# Fitting a helical minibinder to the chaperone Skp

An arginine sits beside a phenylalanine on one helix of our target, placing a long, charged side chain at the edge of a greasy patch. The target is the outer membrane chaperone Skp (OmpH) from Hirschia, and this part of its surface is rich in leucine and glutamine.

Target sequence: MSLKKLIVAFSTLFLLSPAVMQATAQTNVIVIDQAKIMTQSKAGKDVTKKLNNIAEQINKELKPSADSLQAEGQSLQTTLAPLNQNAIAQDKALVTRIQNFEKRRVELQKTQQKRAAELELTRRDAWQKFFVALEPALQAAITETSADIVIDRSSTIHTGEGVDQTDLIISKLDASTPTISVTKQSLPVPKN

The binder has 64 residues and meets Skp with two helices.

Starting sequence: MDSDDDDSEEALEAFKEALPDWLDVLEKILDSGDIDTFLSTADKASAILSSAIRSFFRAIYSSS

Here is the predicted structure of the unmutated complex.
């Protein structure tokens, strides 16, 4: 066996060993921006759109009562402006009118509070479903990047190029779960 | 006697001042098309108007 063949075989072995050892020595850290996933993914935009549509539906439901109360409130403001308390108290029709305005205002307030509480529960349920759908997309990104640690961008001072995998997660979430079902939550009608 | 008249007129003026504030909040809620605006504005002027109205009715019933 010639010395030249021995040198070539030895050189080939050295070229393989350093590359393998460098690949196994690193800890892989990726950074994700959860806020960006929520605002820029198809699923996140779908949740936001559906929640805003429900808020708009609530306003359309309340609008007839609110417009009527607004008109009556403006009329009362004008009617009461020149009157002192004695003049108001002696006008039984006006006192009844103010009492009826207050009853209708309290009823509207109770309905607004009930709808606000229901909307809050609906929002929590919708975003919970979003994060459940996000979990397999995150896992797929962890596997693809061989990540050992995942850090949220809000918890970092600096991130270098190539460690941010937010767009990868968005791409996987957009492919698997482009929409989230949003189910209106209900509360019992308040007594009185 | 002077004290009673001043309290009654103060309650009336508080009601008159609170009413347009409540009307303004109501209009802002109705113009909203998003969940954050709806949730943030639902409570703002409601407590002030409720207090002013209760004081006003107390004053009216005391004087009648």
């Amino acid at each position: 066996m010639s010395l030249k063949k021995l040198i070539v075989a030895f050189s080939t072995l050295f070229l393989l060993s350093p590359a393998v050892m460098q690949a196994t020595a690193q800890t892989n850290v990726i950074v994700i921006d959860q806020a960006k996933i929520m605002t820029q993914s198809k699923a996140g935009k779908d949740v936001t759109k559906k929640l805003n549509n429900i808020a708009e539906q609530i306003n359309k439901e309340l609008k007839p009562s609110a417009d009527s109360l607004q008109a009556e409130g403006q009329s009362l403001q004008t009617t009461l402006a020149p009157l002192n308390q004695n003049a108001i108290a002696q006008d039984k029709a006006l006192v009844t009118r103010i009492q009826n305005f207050e009853k209708r205002r309290v009823e509207l307030q109770k309905t607004q509070q009930k709808r606000a509480a229901e909307l809050e529960l609906t929002r929590r349920d919708a975003w919970q479903k979003f994060f459940v759908a996000l979990e397999p997309a995150l896992q797929a990104a962890i596997t693809e990047t061989s990540a050992d640690i995942v850090i949220d961008r809000s918890s970092t001072i600096h991130t270098g190029e190539g460690v941010d995998q937010t767009d990868l997660i968005i791409s996987k979430l957009d492919a698997s779960t482009p929409t989230i079902s949003v189910t209106k939550q209900s509360l019992p009608v308040p007594k009185n | 006697m002077d004290s009673d008249d001043d309290d009654s007129e103060e309650a009336l003026e508080a009601f008159k001042e609170a009413l347009p504030d409540w009307l303004d909040v109501l209009e802002k809620i109705l113009d909203s098309g998003d969940i954050d605006t709806f949730l943030s504005t639902a409570d703002k002027a409601s407590a002030i108007l409720s207090s002013a109205i209760r004081s006003f009715f107390r004053a009216i019933y005391s004087s009648s």

All structures and changes in binding here are computational predictions, unconfirmed by measurement. Each mutant is built from the best design so far, the parent sequence, and replaces it only if predicted to improve on it.

## E9->Y and L12->Q

These substitutions are predicted to make the binder far less potent than the parent sequence. In the first helix, L12 rests against Skp's N84, Q85 and I88, while E9 only grazes the target. The mutant cannot be placed reliably. Losing a hydrophobic contact is a plausible cause, though the two changes are not separated.

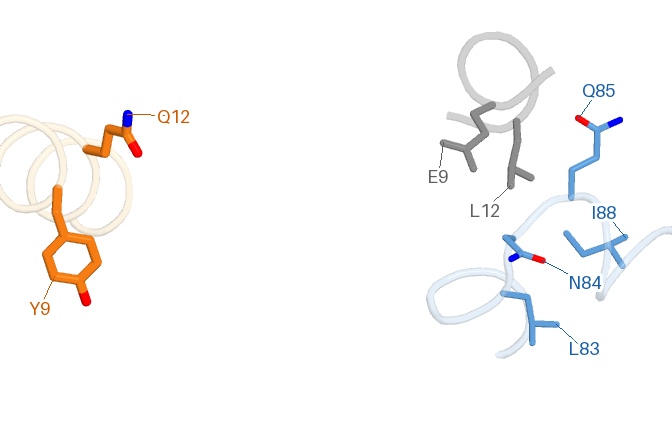
E9->Y and L12->Q overlaid on the earlier pose, with old side chains gray, new ones orange and target residues L83, N84, Q85 and I88 blue. In every panel, a dashed line is a polar contact in that particular model; only those that persist from model to model count as bonds in the text.

## L49->W

Checked in silico, L49->W looks like a downgrade. L49, in the second helix, lies against the target's arginine, R105. Tryptophan may be too bulky here, but there is no trustworthy pose to confirm that.

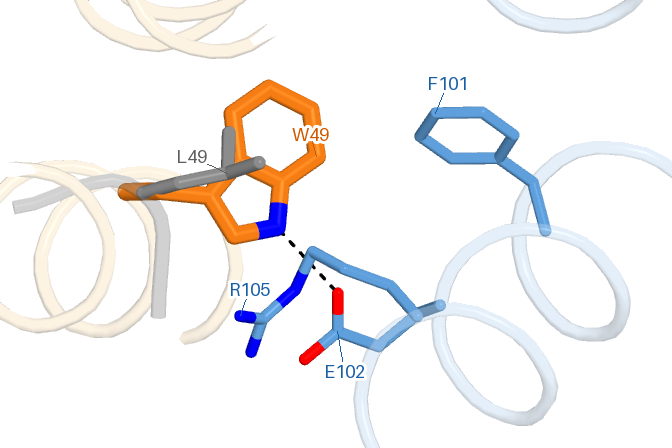
L49->W beside target F101, E102 and R105.

## F15->K

The prediction for F15->K is strongly unfavorable. F15 presses on Skp's L80 from the first helix, and with lysine the binder finds no convincing position. A charged group is probably a poor partner for that leucine.

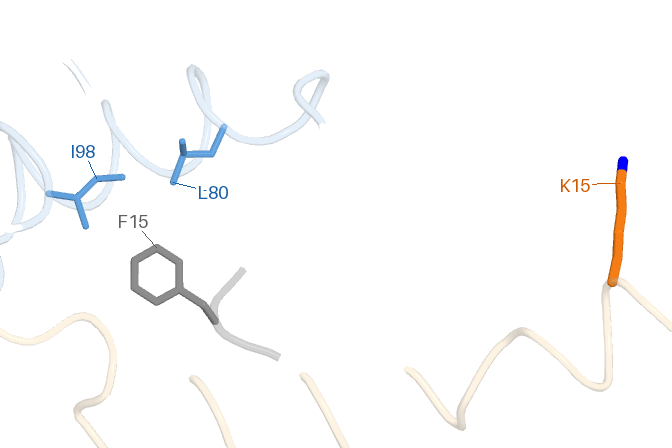
F15->K overlaid on the earlier pose, near target L80 and I98.

## F57->W and Y61->M

This pair is expected to leave potency about equal. Near the end of the second helix, W57 keeps the old ring's contacts with Skp's I98 and Q99 but loses E102. M61 gives up tyrosine's hydrogen bond to Q99, while binder I60 picks up target I88, perhaps compensating.

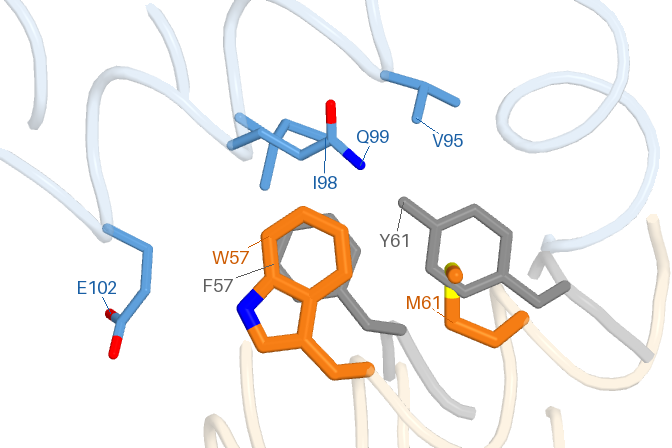
F57->W and Y61->M with target V95, I98 and Q99.

## Y61->R

In silico, Y61->R looks like a wash. Arginine loses both the packing and the hydrogen bond with Skp's Q99 and finds no lasting replacement, suggesting those contacts contribute little.

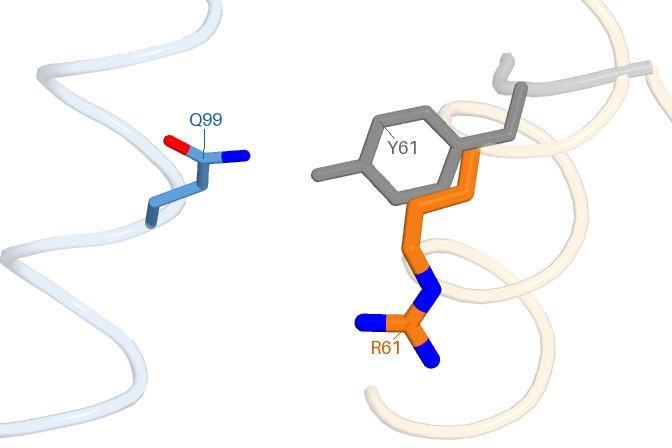
Y61->R near target Q99.

## W22->F

W22->F is computed to be strongly favorable. In the first helix, tryptophan touches Skp's L69, F101 and R105; phenylalanine keeps L69 and R105. Elsewhere, binder F15, K16 and L26 gain packing with target I98, A81 and L69, respectively, while contact with A66 and backbone hydrogen bonds to N59 are lost. The smaller ring may let the whole helix settle better. This mutant becomes the parent sequence.

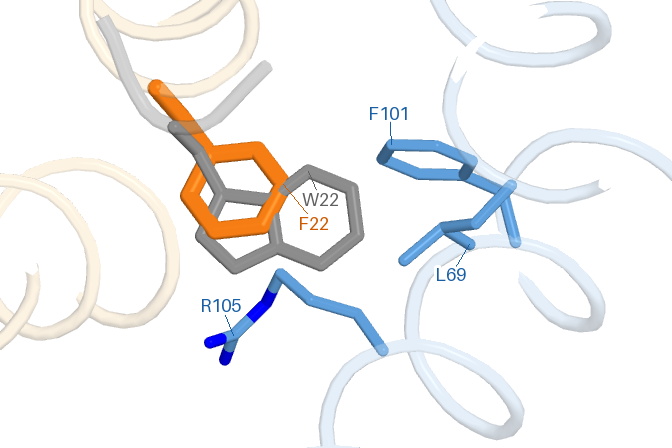
W22->F among target L69, F101 and R105.

## S46->G and F57->I

Modelling suggests these second-helix substitutions make the binder more potent. S46 only brushes Skp's R105 and Q109, whereas G46 hydrogen-bonds to R105 through its backbone. I57 keeps target Q99 but lets go of I98.

Binder F22, L39 and D43 gain contacts with target F101, L108 and Q109, respectively, although binder S50 loses its bond to R105. Trimming side chains may allow a closer approach, but neither change can be credited alone. Both carry forward.

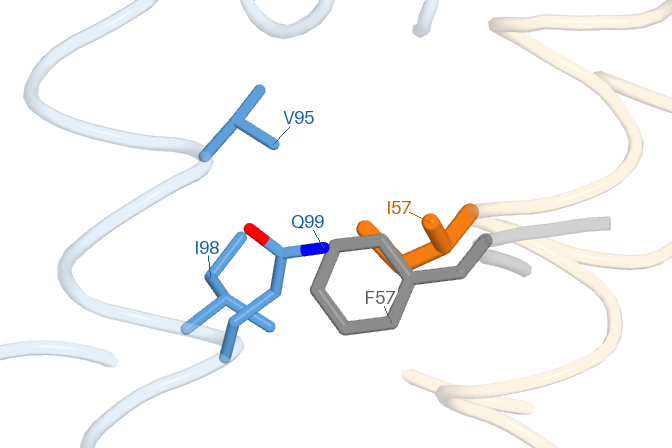
F57->I beside target V95, I98 and Q99.

## L26->T and E27->D

On the computer, this first-helix pair looks like a step down. L26 lies against Skp's L69 and Q70, while threonine offers only a hydrogen bond to Q70. Position 27 stays marginal, and binder F22 and L30 also lose packing. The polar bond seems not to repay the lost nonpolar contact.

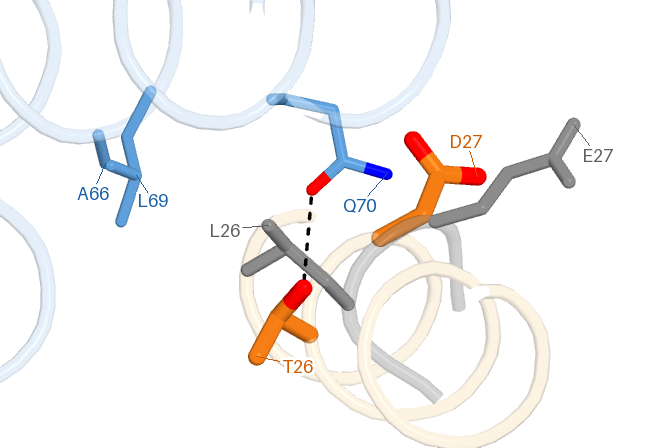
L26->T and E27->D with target A66, L69 and Q70.

## I35->L

I35->L has essentially no predicted effect. At the start of the second helix, either isomer nestles against Skp's L62 and K63 and makes a backbone hydrogen bond to N59. The parent sequence keeps isoleucine.

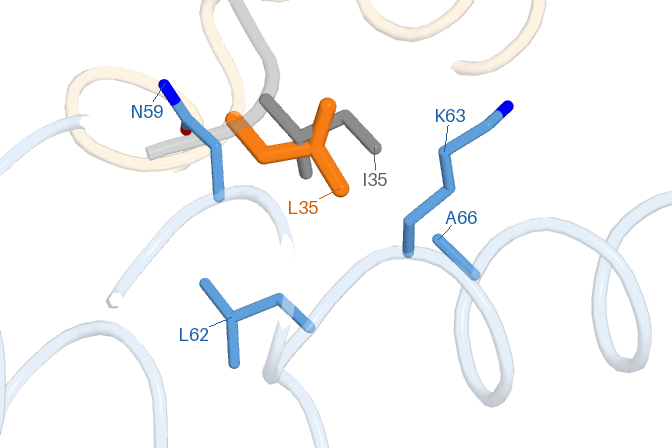
I35->L near target N59, L62 and K63.

## G46->E and Y61->F

These second-helix substitutions are predicted to render the binder far less potent. E46 trades glycine's backbone bond for a salt bridge with Skp's R105 and a hydrogen bond to Q109. F61 settles on target V95 and Q99, where tyrosine only skimmed V95.

Attractive as that sounds, the binder shifts: L30 loses target D67 and Q70, and I35 loses its bond to N59. Making room for glutamate may displace the helices, though F61 could contribute.

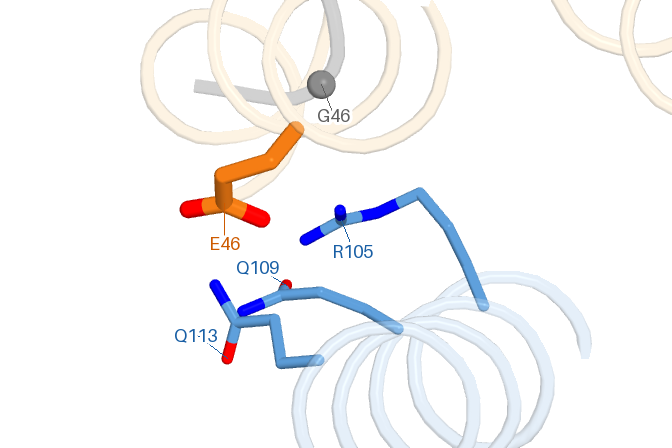
G46->E with target R105, Q109 and Q113, the old binder overlaid on the new pose.

## E27->Q

Checked computationally, E27->Q looks like a draw. The first-helix glutamate hardly reaches Skp's Q70, while glutamine both touches and hydrogen-bonds to it. Such a bond may gain little because water is an equally good partner.

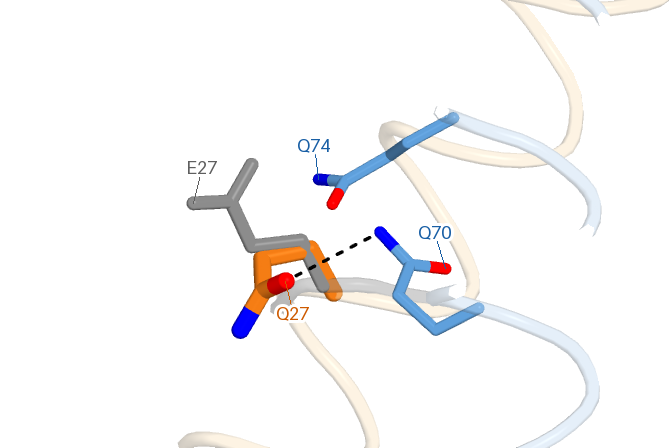
E27->Q beside target Q70 and Q74.

## L19->M and F56->W

The computed verdict on this pair is strongly unfavorable. In the first helix, M19 keeps Skp's F101 but exchanges leucine's contacts with L76 and Q77 for G73. In the second, W56 keeps target I88, adds I98 and swaps packing for a hydrogen bond at Q85. Binder F22 also loses F101. Either new shape could be disturbing the hydrophobic center of the interface.

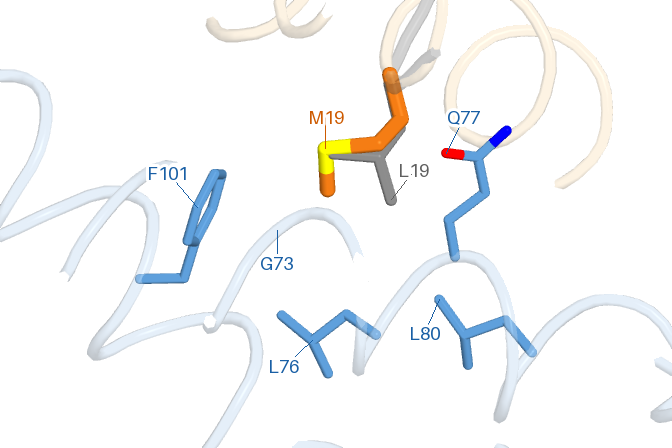
L19->M among target G73, L76, Q77 and F101.

## L12->E and L23->V

These first-helix substitutions are expected to leave the binder far less potent. L12 covers Skp's N84, Q85 and I88, and L23 covers Q70, G73 and Q74. No dependable pose emerges for the mutant. Both polar replacements of L12 accompany a large loss, which hints at a hydrophobic requirement, though neither is tested alone.

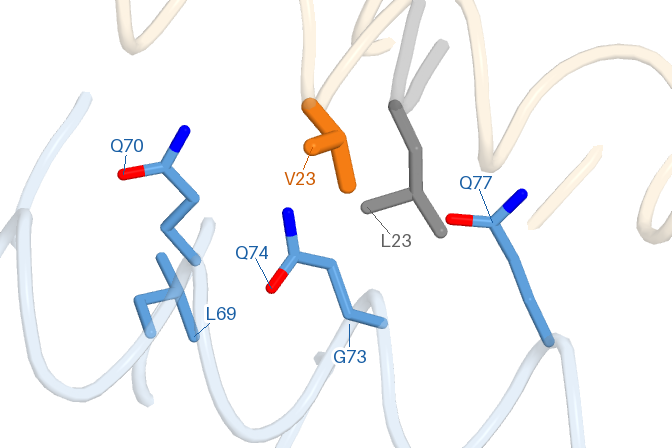
L23->V near target Q70, G73 and Q74.

## P20->K and D36->V

In silico, this pair looks like an upgrade. In the first helix, K20 loosens proline's contact with Skp's Q77. Early in the second, V36 retains aspartate's contacts with target I58 and Q112, adding packing against R115 and A116 and a backbone hydrogen bond to N59.

Valine plausibly suits this partly nonpolar spot, while removing proline may relax the first helix. Both substitutions enter the parent sequence.

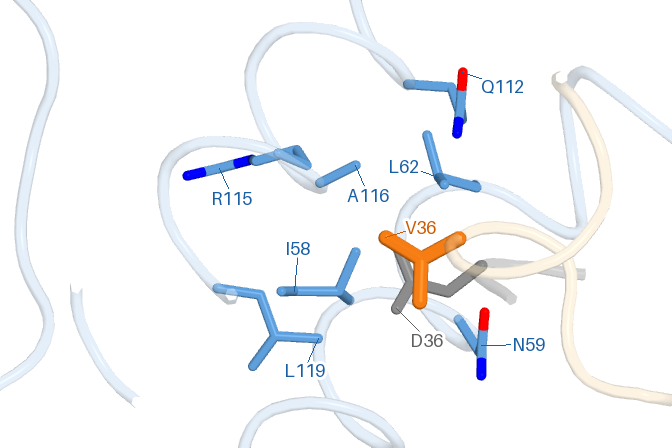
D36->V with target I58, N59, Q112, R115 and A116.

## F22->Y and D34->E

No appreciable effect is predicted for this pair. Y22 keeps Skp's L69 and R105 but loses F101, and in the binder's loop E34 drops aspartate's hydrogen bond to target N59. The contacts do not explain why these losses cost so little.

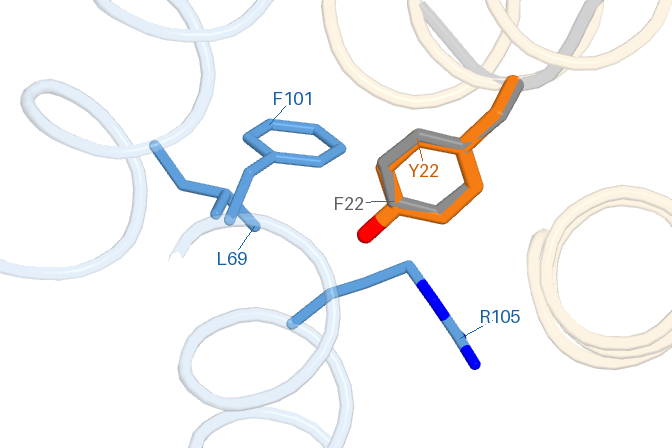
F22->Y beside target L69, F101 and R105.

## F22->Y and L23->N

This mutant is modelled as about as potent as the parent sequence. Here Y22 preserves phenylalanine's contacts with Skp's L69, F101 and R105. Next door, N23 gives up target Q70 and Q74 but hydrogen-bonds to Q77 and the backbone of G73, possibly an even trade on this glutamine-rich surface.

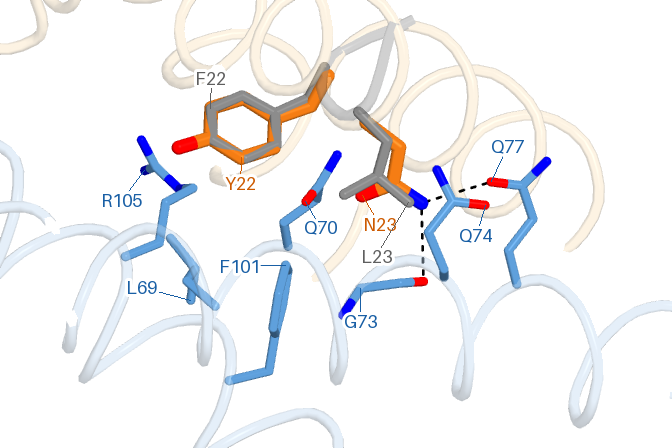
F22->Y and L23->N with target L69, G73, Q77, F101 and R105.

## I53->Y

Checked in silico, I53->Y looks like a wash. On the second helix, tyrosine keeps isoleucine's contacts with Skp's I98 and E102 and adds Q99. There seems to be room for a ring, with no clear reward.

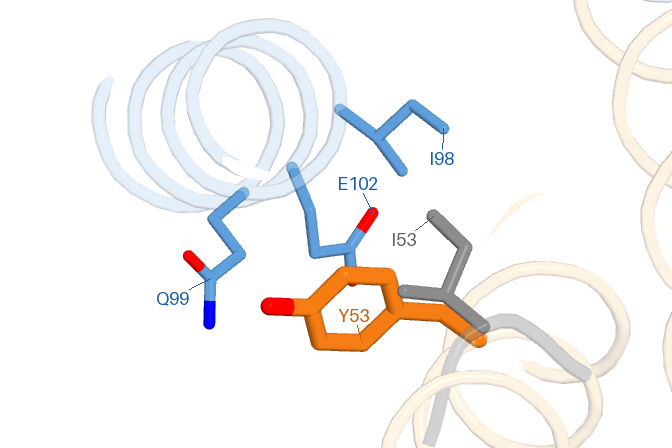
I53->Y near target I98, Q99 and E102.

## The resulting design

The best design carries P20->K, W22->F, D36->V, S46->G and F57->I, and is predicted to bind far better than the starting sequence.

Final sequence: MDSDDDDSEEALEAFKEALKDFLDVLEKILDSGDIVTFLSTADKAGAILSSAIRSFIRAIYSSS

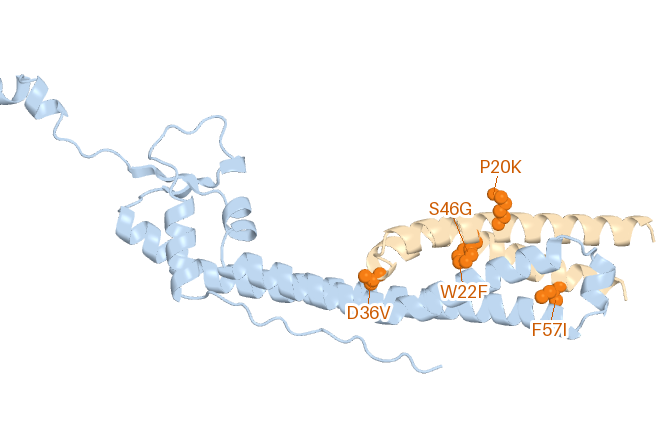
The final complex, with the target pale blue, the binder pale orange and side chains that differ from the start as orange spheres.

## What Skp wants from a binder

The predictions favor a hydrophobic stripe along the binder's first helix: L12, F15, L19, F22 and L26, facing target I88, L80, L76, F101 and L69. The clearest single gain is at position 22, beside Skp's R105, where phenylalanine beats tryptophan. Tyrosine appears tolerated there too.

On the second helix, they favor compact residues: valine at 36, glycine at 46 with its backbone bonded to R105, and isoleucine at 57. Each arrives as part of a pair, as does lysine at 20, so their individual shares are uncertain. Binder positions 35, 53 and 61 allow some variety, and 27 accepts glutamine.

The models argue against lysine at 15 and tryptophan at 49. From paired substitutions, they also caution against polar residues at 12 or 26, glutamate at 46, and methionine at 19 with tryptophan at 56. Overall, they favor side chains that let both helices sit snugly, and an extra hydrogen bond or salt bridge is no guarantee of improvement.